Interviewer: The target is a bacterial peptidase S54 rhomboid domain-containing protein.

Target sequence: MIPLRDHNKSNTFPFVTYALMAINIAVYMYMYFFLGERSFDRFIETWAMQPSEIVAGASLVTLITSVFVHGGFLHLAGNMLFLNIFGDNLEDTLGHVKYLIYYLAAGLGASILQIVVDPASRIPNLGASGAIAGLMGGYLILFPKHRVDVLLPVFGWLQEASVPAYTMLFYWFVLQLFSGAGSLGAAGGGIAYFAHVGGFVTGVILIKIFTGITGLRQQWREQY

Starting binder: DDDDLSPEEAAEEGAEMLILLIMLLMADALDLSPEEIEEIVERLVEIGERAERRRGKHRNIPIQ

Predicted complex (target, then binder):
Amino acid sequence: MIPLRDHNKSNTFPFVTYALMAINIAVYMYMYFFLGERSFDRFIETWAMQPSEIVAGASLVTLITSVFVHGGFLHLAGNMLFLNIFGDNLEDTLGHVKYLIYYLAAGLGASILQIVVDPASRIPNLGASGAIAGLMGGYLILFPKHRVDVLLPVFGWLQEASVPAYTMLFYWFVLQLFSGAGSLGAAGGGIAYFAHVGGFVTGVILIKIFTGITGLRQQWREQY
Amino acid sequence: DDDDLSPEEAAEEGAEMLILLIMLLMADALDLSPEEIEEIVERLVEIGERAERRRGKHRNIPIQ
């Protein structure tokens, strides 16, 4: 199931979404094509989030920088696909500045929950998926009945289908789980679950605060 | 191993990935067919998997 587009068109240019995608791609390119082995390992140690370091009051910047570090191409590609499809609707709703704050706050919420459940961990936590879980949480609050066009493998052929947005959240969790496991081994798959819950919950809370729910754009509710 | 690249060859492969990503972002403007998009995606996956194997092949036993 490969998402293609949602049915909710944006009324504004999603500048922040494209800037976030460009930063994520640039960091990936730097890590995988310009660093040697030792510099690569040091980059992850420096910029990915380790719960034990945060609890010790160190490396606090990694609560933000870890969102932009990826463990492999499929990990990056899956995140950028979802960011591209869903980011423009959140940015259109919130405006550029609130959207950036929302995105980074969702990533922070993901990291906080991960720290709470395993504060002694030295396993690096990295990726945009916590922040993207927040986007999905906000999207489901704003557009609970909206559908997303997807490609499905049916009888050896790819076919377009329309599915509810909540189906894409489940598919996305499965995709991140396999990508994480493939990139970091079996341990990586287990860790992503709590980050996704933390990001999703943060996104749901913040979207209600930022929009007041009663101030949601009428065209989305009335048309879908 | 066929996946070992000189720094110059790695930079060329990285440049290819960047160009292919830009082509995907511009797919509508370039009027790319579904077959052309699939070929680009397949090439991107190949480049990414090769880059990951280079990291795994050269990974030292961790002693810090």
């Amino acid at each position: 199931m490969i998402p293609l587009r949602d049915h909710n068109k944006s009324n504004t240019f999603p500048f922040v979404t494209y800037a976030l995608m460009a930063i994520n791609i640039a960091v990936y390119m730097y890590m995988y094509f310009f660093l040697g082995e030792r510099s690569f390992d040091r980059f992850i140690e420096t910029w990915a989030m380790q719960p034990s370091e945060i609890v010790a009051g160190a490396s606090l910047v990694t609560l933000i920088t870890s969102v932009f570090v990826h463990g492999g191409f499929l990990h990056l590609a899956g995140n950028m696909l979802f960011l591209n499809i869903f980011g423009d609707n959140l940015e259109d709703t919130l405006g550029h500045v609130k959207y950036l704050i929302y995105y980074l706050a969702a990533g922070l919420g993901a990291s906080i929950l991960q720290i709470v459940v395993d504060p002694a961990s030295r396993i690096p936590n990295l990726g945009a998926s916590g922040a993207i879980a927040g986007l999905m949480g906000g999207y489901l609050i704003l557009f609970p009945k909206h559908r997303v066009d997807v490609l499905l493998p049916v009888f050896g052929w790819l076919q377009e289908a329309s599915v509810p947005a909540y189906t894409m959240l489940f598919y996305w969790f499965v995709l991140q789980l396999f990508s994480g496991a493939g990139s970091l081994g079996a341990a990586g798959g287990g860790i992503a679950y709590f980050a996704h819950v933390g990001g999703f919950v943060t996104g749901v809370i913040l979207i209600k605060i930022f929009t007041g729910i009663t101030g949601l754009r009428q065209q989305w509710r009335e048309q879908y | 191993d066929d996946d070992d690249l000189s720094p110059e060859e790695a930079a060329e492969e990285g440049a290819e990935m960047l160009i292919l990503l830009i082509m995907l972002l511009m797919a509508d403007a370039l009027d790319l067919s579904p077959e052309e998009i699939e070929e680009i995606v397949e090439r991107l996956v190949e480049i990414g998997e090769r880059a990951e194997r280079r990291r795994g092949k050269h990974r030292n036993i961790p002693i810090q």

All structures and binding outcomes here are computed, not measured.

What does the binder variant L21T/H58F/R59E do?

Designer: L21 grazes target I25, while loop residues H58 and R59 have no lasting contacts. Predicted binding is weaker. No reliable pose emerges, leaving the cause unclear.

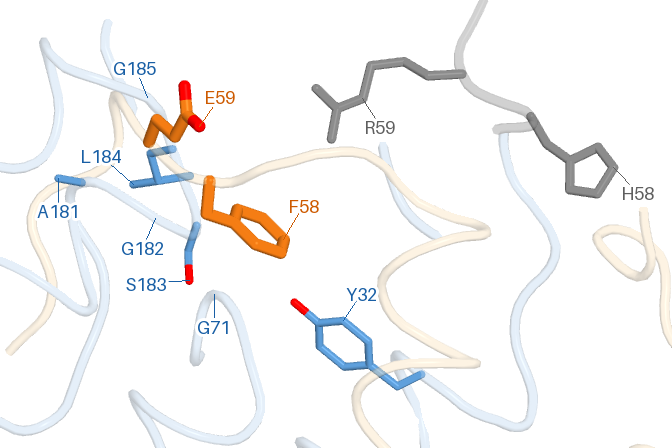
H58F/R59E overlaid on the earlier pose near target Y32 and L184, with old side chains gray, new ones orange and target residues blue. Each close-up shows one of several predicted models, with close polar atoms joined by dashes; the text goes by what most predictions agree on, which may be fewer bonds.

Interviewer: What about I47P/A51D/H58N?

Designer: In the binder's second helix, I47 meets target F33 and A51 meets target Y32 and F33; H58 is unengaged. The variant ranks far worse, without a dependable pose. Proline may disrupt the helix, and aspartate may put charge against aromatic rings.

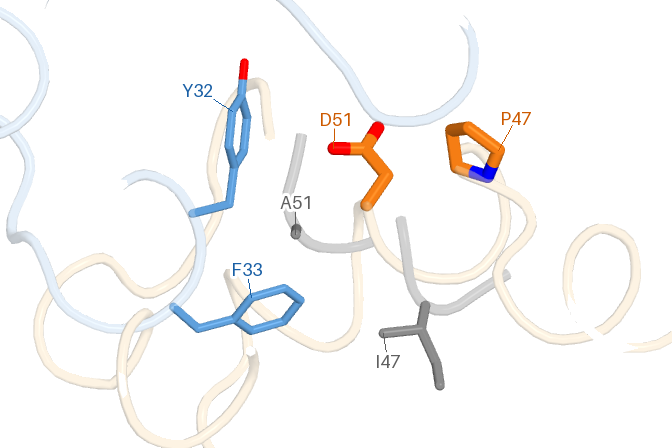
I47P/A51D overlaid on the earlier pose beside target Y32 and F33.

Interviewer: And L21F/E52P?

Designer: L21 brushes target I25, while E52 touches target G72 and hydrogen-bonds to the target's F73 backbone. The pair is predicted to impair binding. Its placement is uncertain, but proline could remove that bond and distort the second helix.

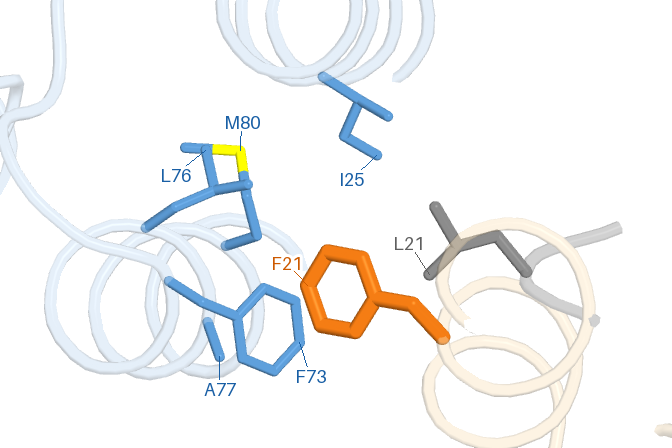
L21F near target I25, F73 and A77.

Interviewer: How does L18E/N60H fare?

Designer: L18, in the first helix, lightly touches target M29; N60 has no regular partner. This is a much poorer predicted binder, with no trustworthy pose. Charge may be costly at a hydrophobic helix position.

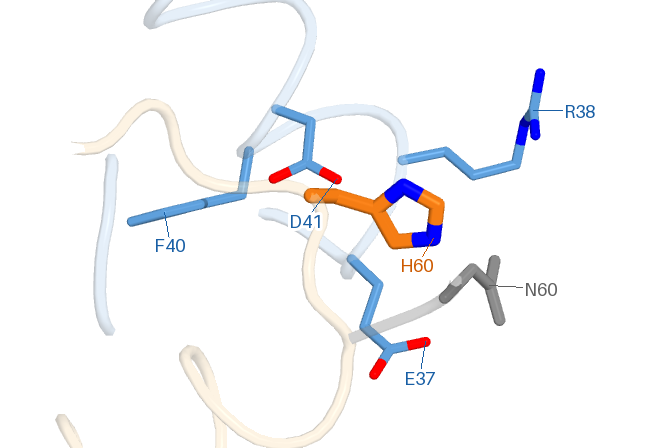
N60H overlaid on the earlier pose near target E37, F40 and D41.

Interviewer: What about G14W/G48H/A51F?

Designer: G14 skims target M29 and F33, G48 skims target Y28 and F73, and A51 rests against target Y32 and F33. The variant ranks worse and cannot be placed reliably. Large rings may crowd these closely fitting helix positions.

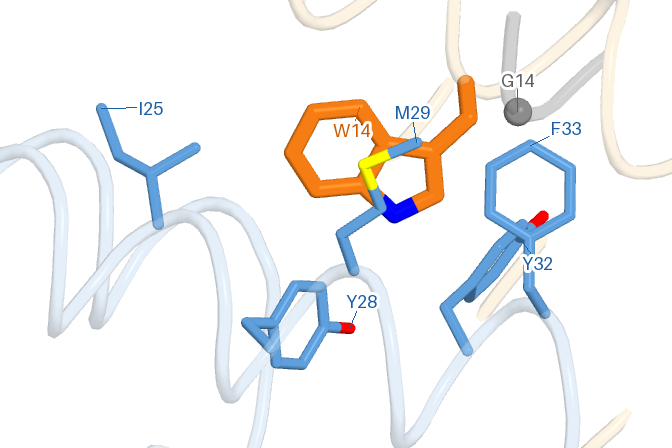
G14W near target Y28, M29 and F33.

Interviewer: And E13D/P62V?

Designer: E13 lies against target F33, while P62, in the binder's tail, is unengaged. Predicted binding is stronger, making this the running best. D13 keeps its contact. V62 nestles against target I123, N125, G189 and A192, forming backbone hydrogen bonds with target P124 and L126. Valine supplies the backbone NH that proline lacks, which probably helps the tail dock, though neither edit is isolated.

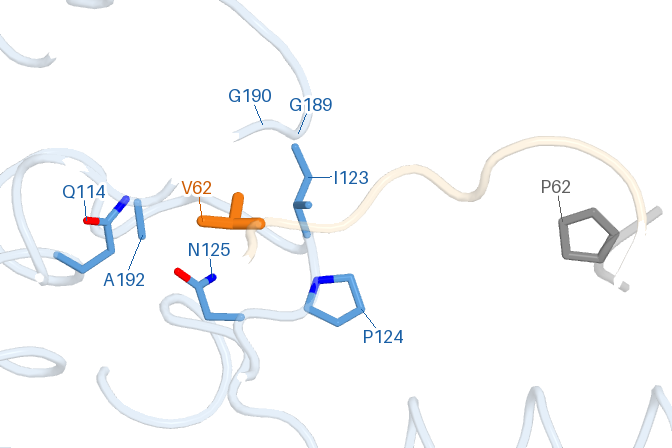
P62V near target I123, P124 and N125, with the old binder overlaid on the new pose.

Interviewer: What does N60V/I63V do?

Designer: N60 now touches target I123 and G188 and hydrogen-bonds to the target's G189 backbone. I63 meets target H75 and I191, pairing backbones with target G190 and A192. The variant ranks better and becomes the running best. The contacts persist except for position 60's hydrogen bond, so they don't explain the gain.

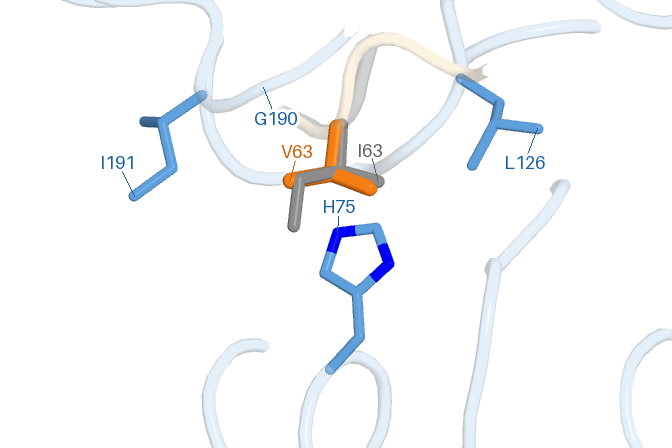
I63V beside target H75 and I191.

Interviewer: And E52D/V60G/V62K?

Designer: E52 contacts target G72 and F73, V60 target I123 and G188, and V62 both target loops flanking the tail. The combination is predicted to be tolerated, leaving the running best unchanged. G60 loses packing, but D52 hydrogen-bonds to target Y28, and K62 keeps its backbone pairing while bonding to target G188. Gains and losses may cancel.

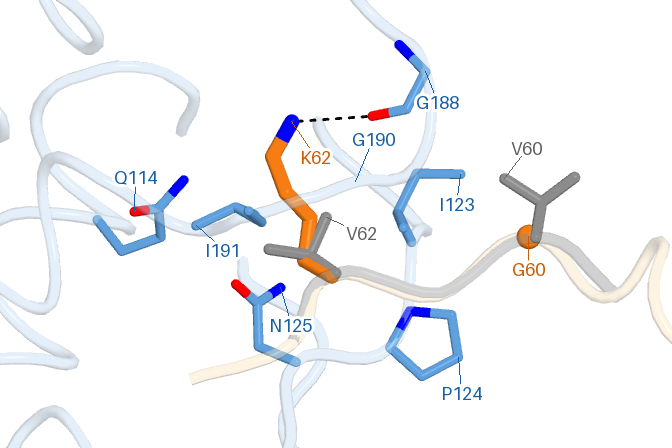
V60G/V62K near target I123, N125 and G188.

Interviewer: How about D13E/I47L/R54F?

Designer: D13 and I47 lean on target F33; R54 grazes target Y32, F33 and E37. These edits are predicted to be advantageous and join the running best. The new side chains make only light contact, but binder L5, L21 and E52 gain contacts with target F33, F73 and Y28, respectively. The helices may settle more favorably.

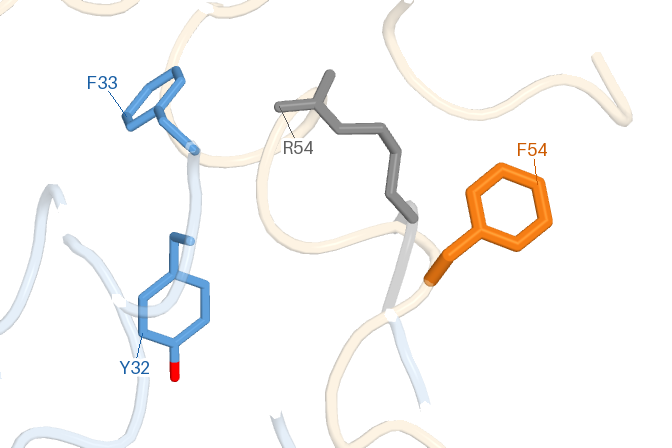
R54F near target Y32 and F33.

Interviewer: What happens with M17F/I61M?

Designer: M17 sits among target Y28, M29, F33 and F73. I61 touches target L126 and pairs backbones with target G190. Predicted binding is much weaker. Both replacements keep those partners, but binder L5 and L21 lose their aromatic contacts. Perhaps a rigid ring fits less easily than flexible methionine at 17, though I61M may contribute.

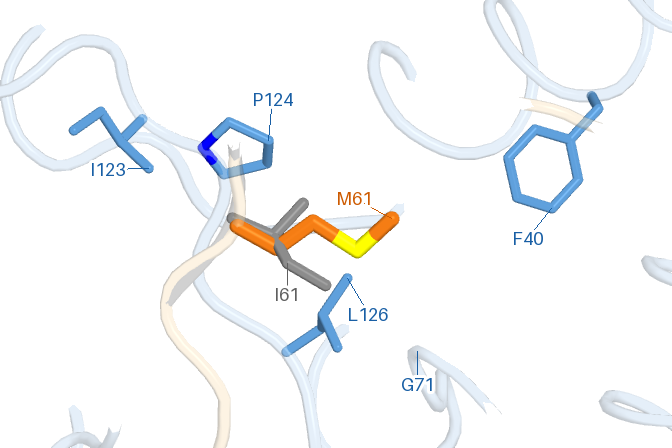
I61M near target G71 and L126.

Interviewer: And M26F/E52D?

Designer: M26 has no stable target contact, while E52 hydrogen-bonds to target Y28 and F73. The variant ranks worse. F26 stays unengaged and D52 keeps both bonds, but binder L21 and L44 lose target F73. The shorter acid may shift the helices, although an earlier combination tolerates it.

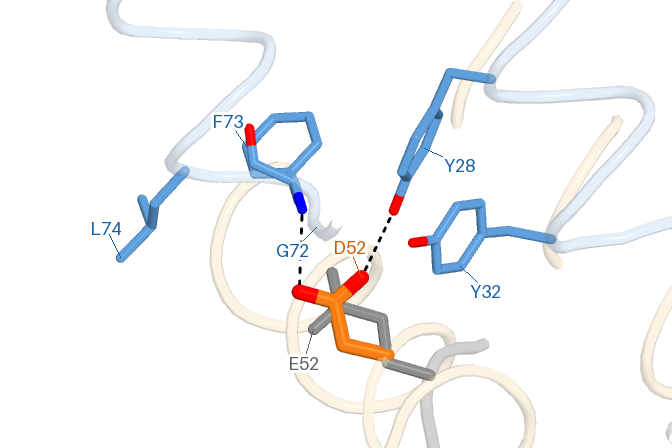
E52D beside target Y28, G72 and F73.

Interviewer: What about E13N/I61L?

Designer: E13 brushes target F33, and I61 rests on target L126. The pair is predicted to be very damaging. N13 presses against target F33 and L61 adds target P124, while binder L5 loses its contact and binder R59 loses its salt bridge to target E45. Those indirect losses may matter.

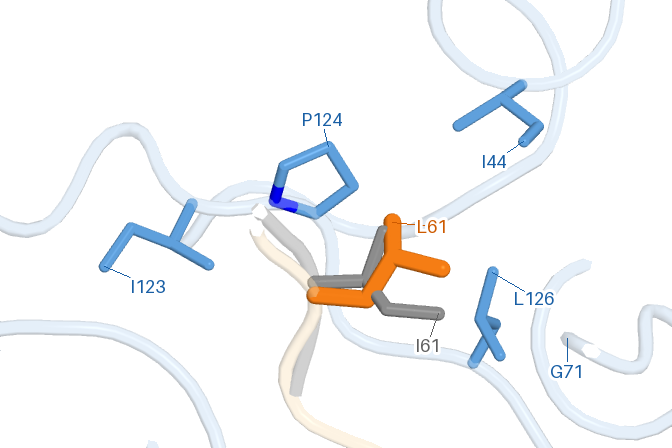
I61L beside target P124 and L126.

Interviewer: And L21M/L47I/R55K?

Designer: L21 meets target I25 and F73, and L47 skims target F33. R55 lies against target Y32 and F40, hydrogen-bonding to the target backbone at Y32 and L35. This is a poorer predicted binder. The contacts largely persist and offer no clear explanation.

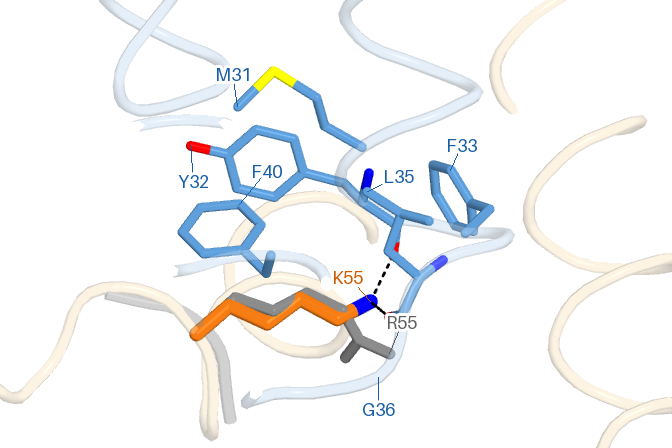
R55K near target Y32, L35 and F40.

Interviewer: How does G56I/V62N fare?

Designer: G56 grazes target F40 and D41; V62 sits against target I123, N125 and A192. The variant ranks far worse. I56 contacts target Y32, F40 and G71, while N62 keeps its backbone pairing but loses target A192. Losing glycine's flexibility or valine's nonpolar packing could be responsible.

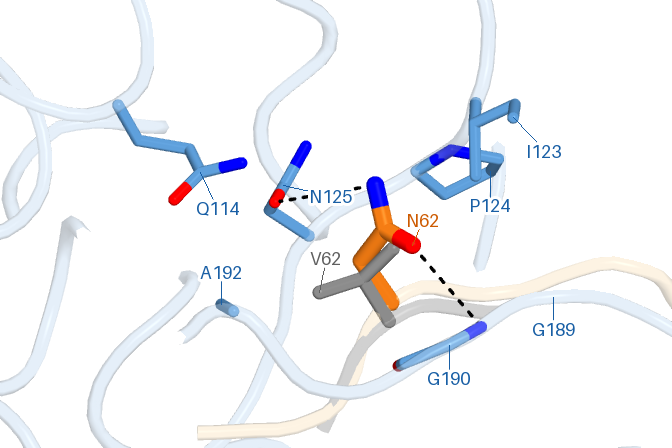
V62N near target I123, N125 and A192.

Interviewer: What about A51V/Q64D?

Designer: A51 touches target Y32 and F33. The backbone of terminal Q64 hydrogen-bonds to target H75, N79, L126 and S129. The edits are predicted to impair binding greatly. V51 keeps its partners, while D64 gains a bond to target G127 but loses target N79 and backbone pairing with target S129. Extra charge here, or bulk at 51, may fit poorly.

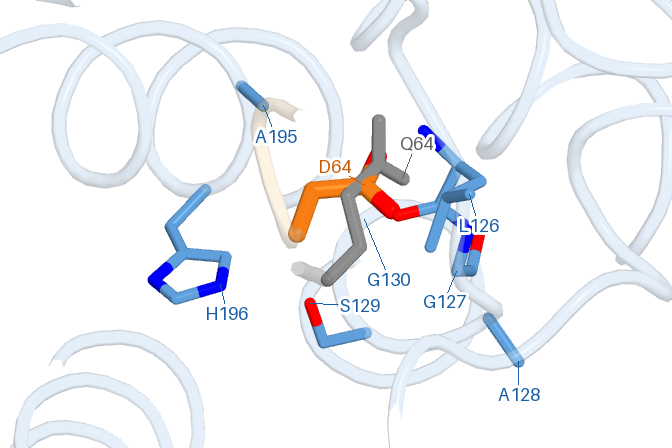
Q64D near target G127, S129 and A195.

Interviewer: And L25W/I61A?

Designer: L25 lightly contacts target M21 and N84; I61 engages target L126 and G190. Predicted binding is about the same, so the running best stays. W25 reaches target Y18, and A61 touches target L126 and L184 but loses its backbone bond. New bonds from binder Q64 to target A128 and G130 may compensate.

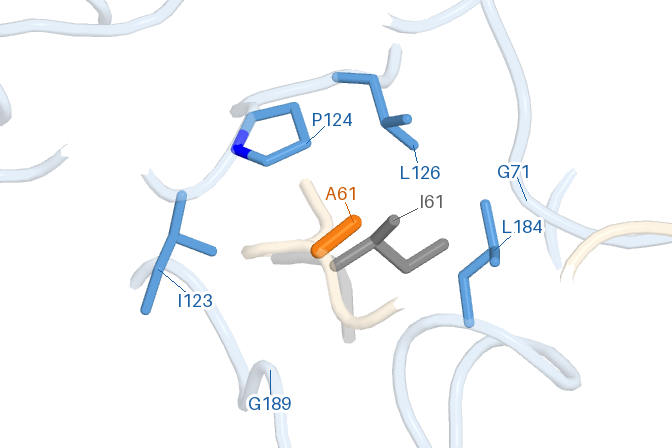
I61A near target L126 and L184.

Interviewer: What does M17V/V63S do?

Designer: M17 spans target Y28, M29, F33 and F73, while V63 meets target H75 and I191. Predicted binding is far weaker. V17 loses target Y28 and M29, and S63 loses target I191 despite keeping its backbone bonds. Reduced hydrophobic contact at either site is a plausible cause.

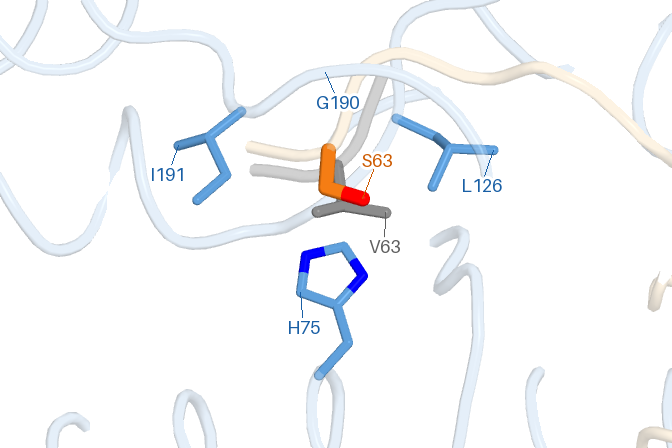
V63S beside target H75 and I191.

Interviewer: And E49F/V60P/I61M?

Designer: E49 is unengaged, V60 touches target I123, and I61 touches target L126. The variant ranks much worse. F49 reaches target L74 and M61 adds target I44 and G71, but P60 makes only glancing contact, and binder M17 and A51 lose some packing. Proline or the longer methionine may displace the tail.

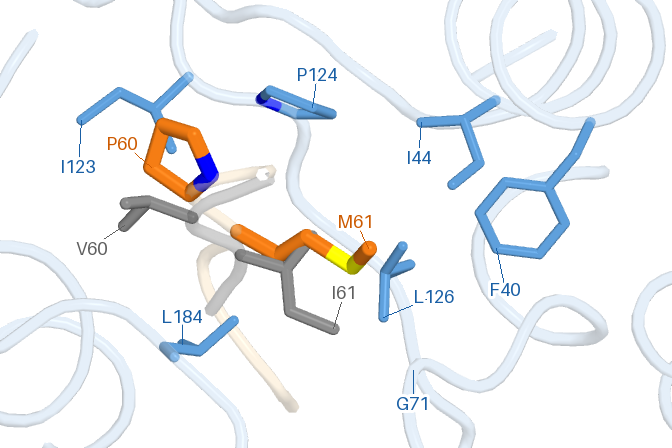
V60P/I61M near target I44, I123 and L126.

Interviewer: Which design is best overall?

Designer: The one carrying I47L/R54F/N60V/P62V/I63V, with position 13 back at glutamate. It ranks far better than the start, and its interface is predicted with confidence.

Final binder: DDDDLSPEEAAEEGAEMLILLIMLLMADALDLSPEEIEEIVERLVELGERAERFRGKHRVIVVQ

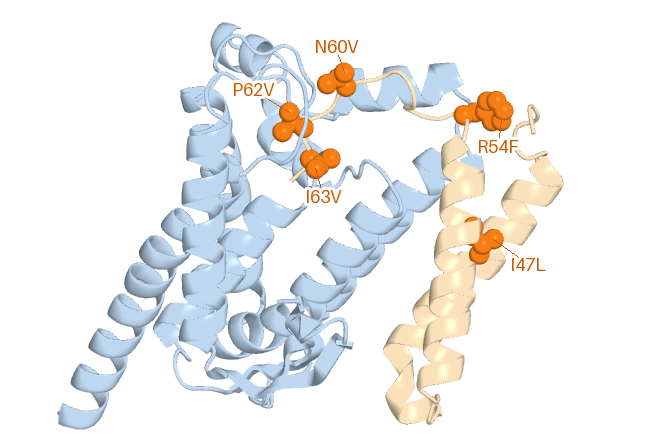
The final complex, with the target pale blue, the binder pale orange and side chains that differ from the start as orange spheres.

Interviewer: What does this target want from a binder?

Designer: The predictions favor a tail whose residues 61 to 64 pair backbones with the target around P124 to S129 and G190 to A192. They favor valines at binder positions 60, 62 and 63, glutamine at 64 and isoleucine at 61, where alanine is tolerated alongside L25W.

They also favor helices that cover target Y28, Y32, F33 and F73, using flexible methionine at binder position 17, leucines at 21 and 44, and small alanine at 51. Binder E52 and R55 add hydrogen bonds, and binder R59 forms salt bridges with target D41 and E45.

They disfavor proline in the second helix or at 60 and 62, bulk or charge at 51, short polar side chains at 62 and 63, and methionine or leucine at 61. Every variant combines edits, so each preference remains an inference.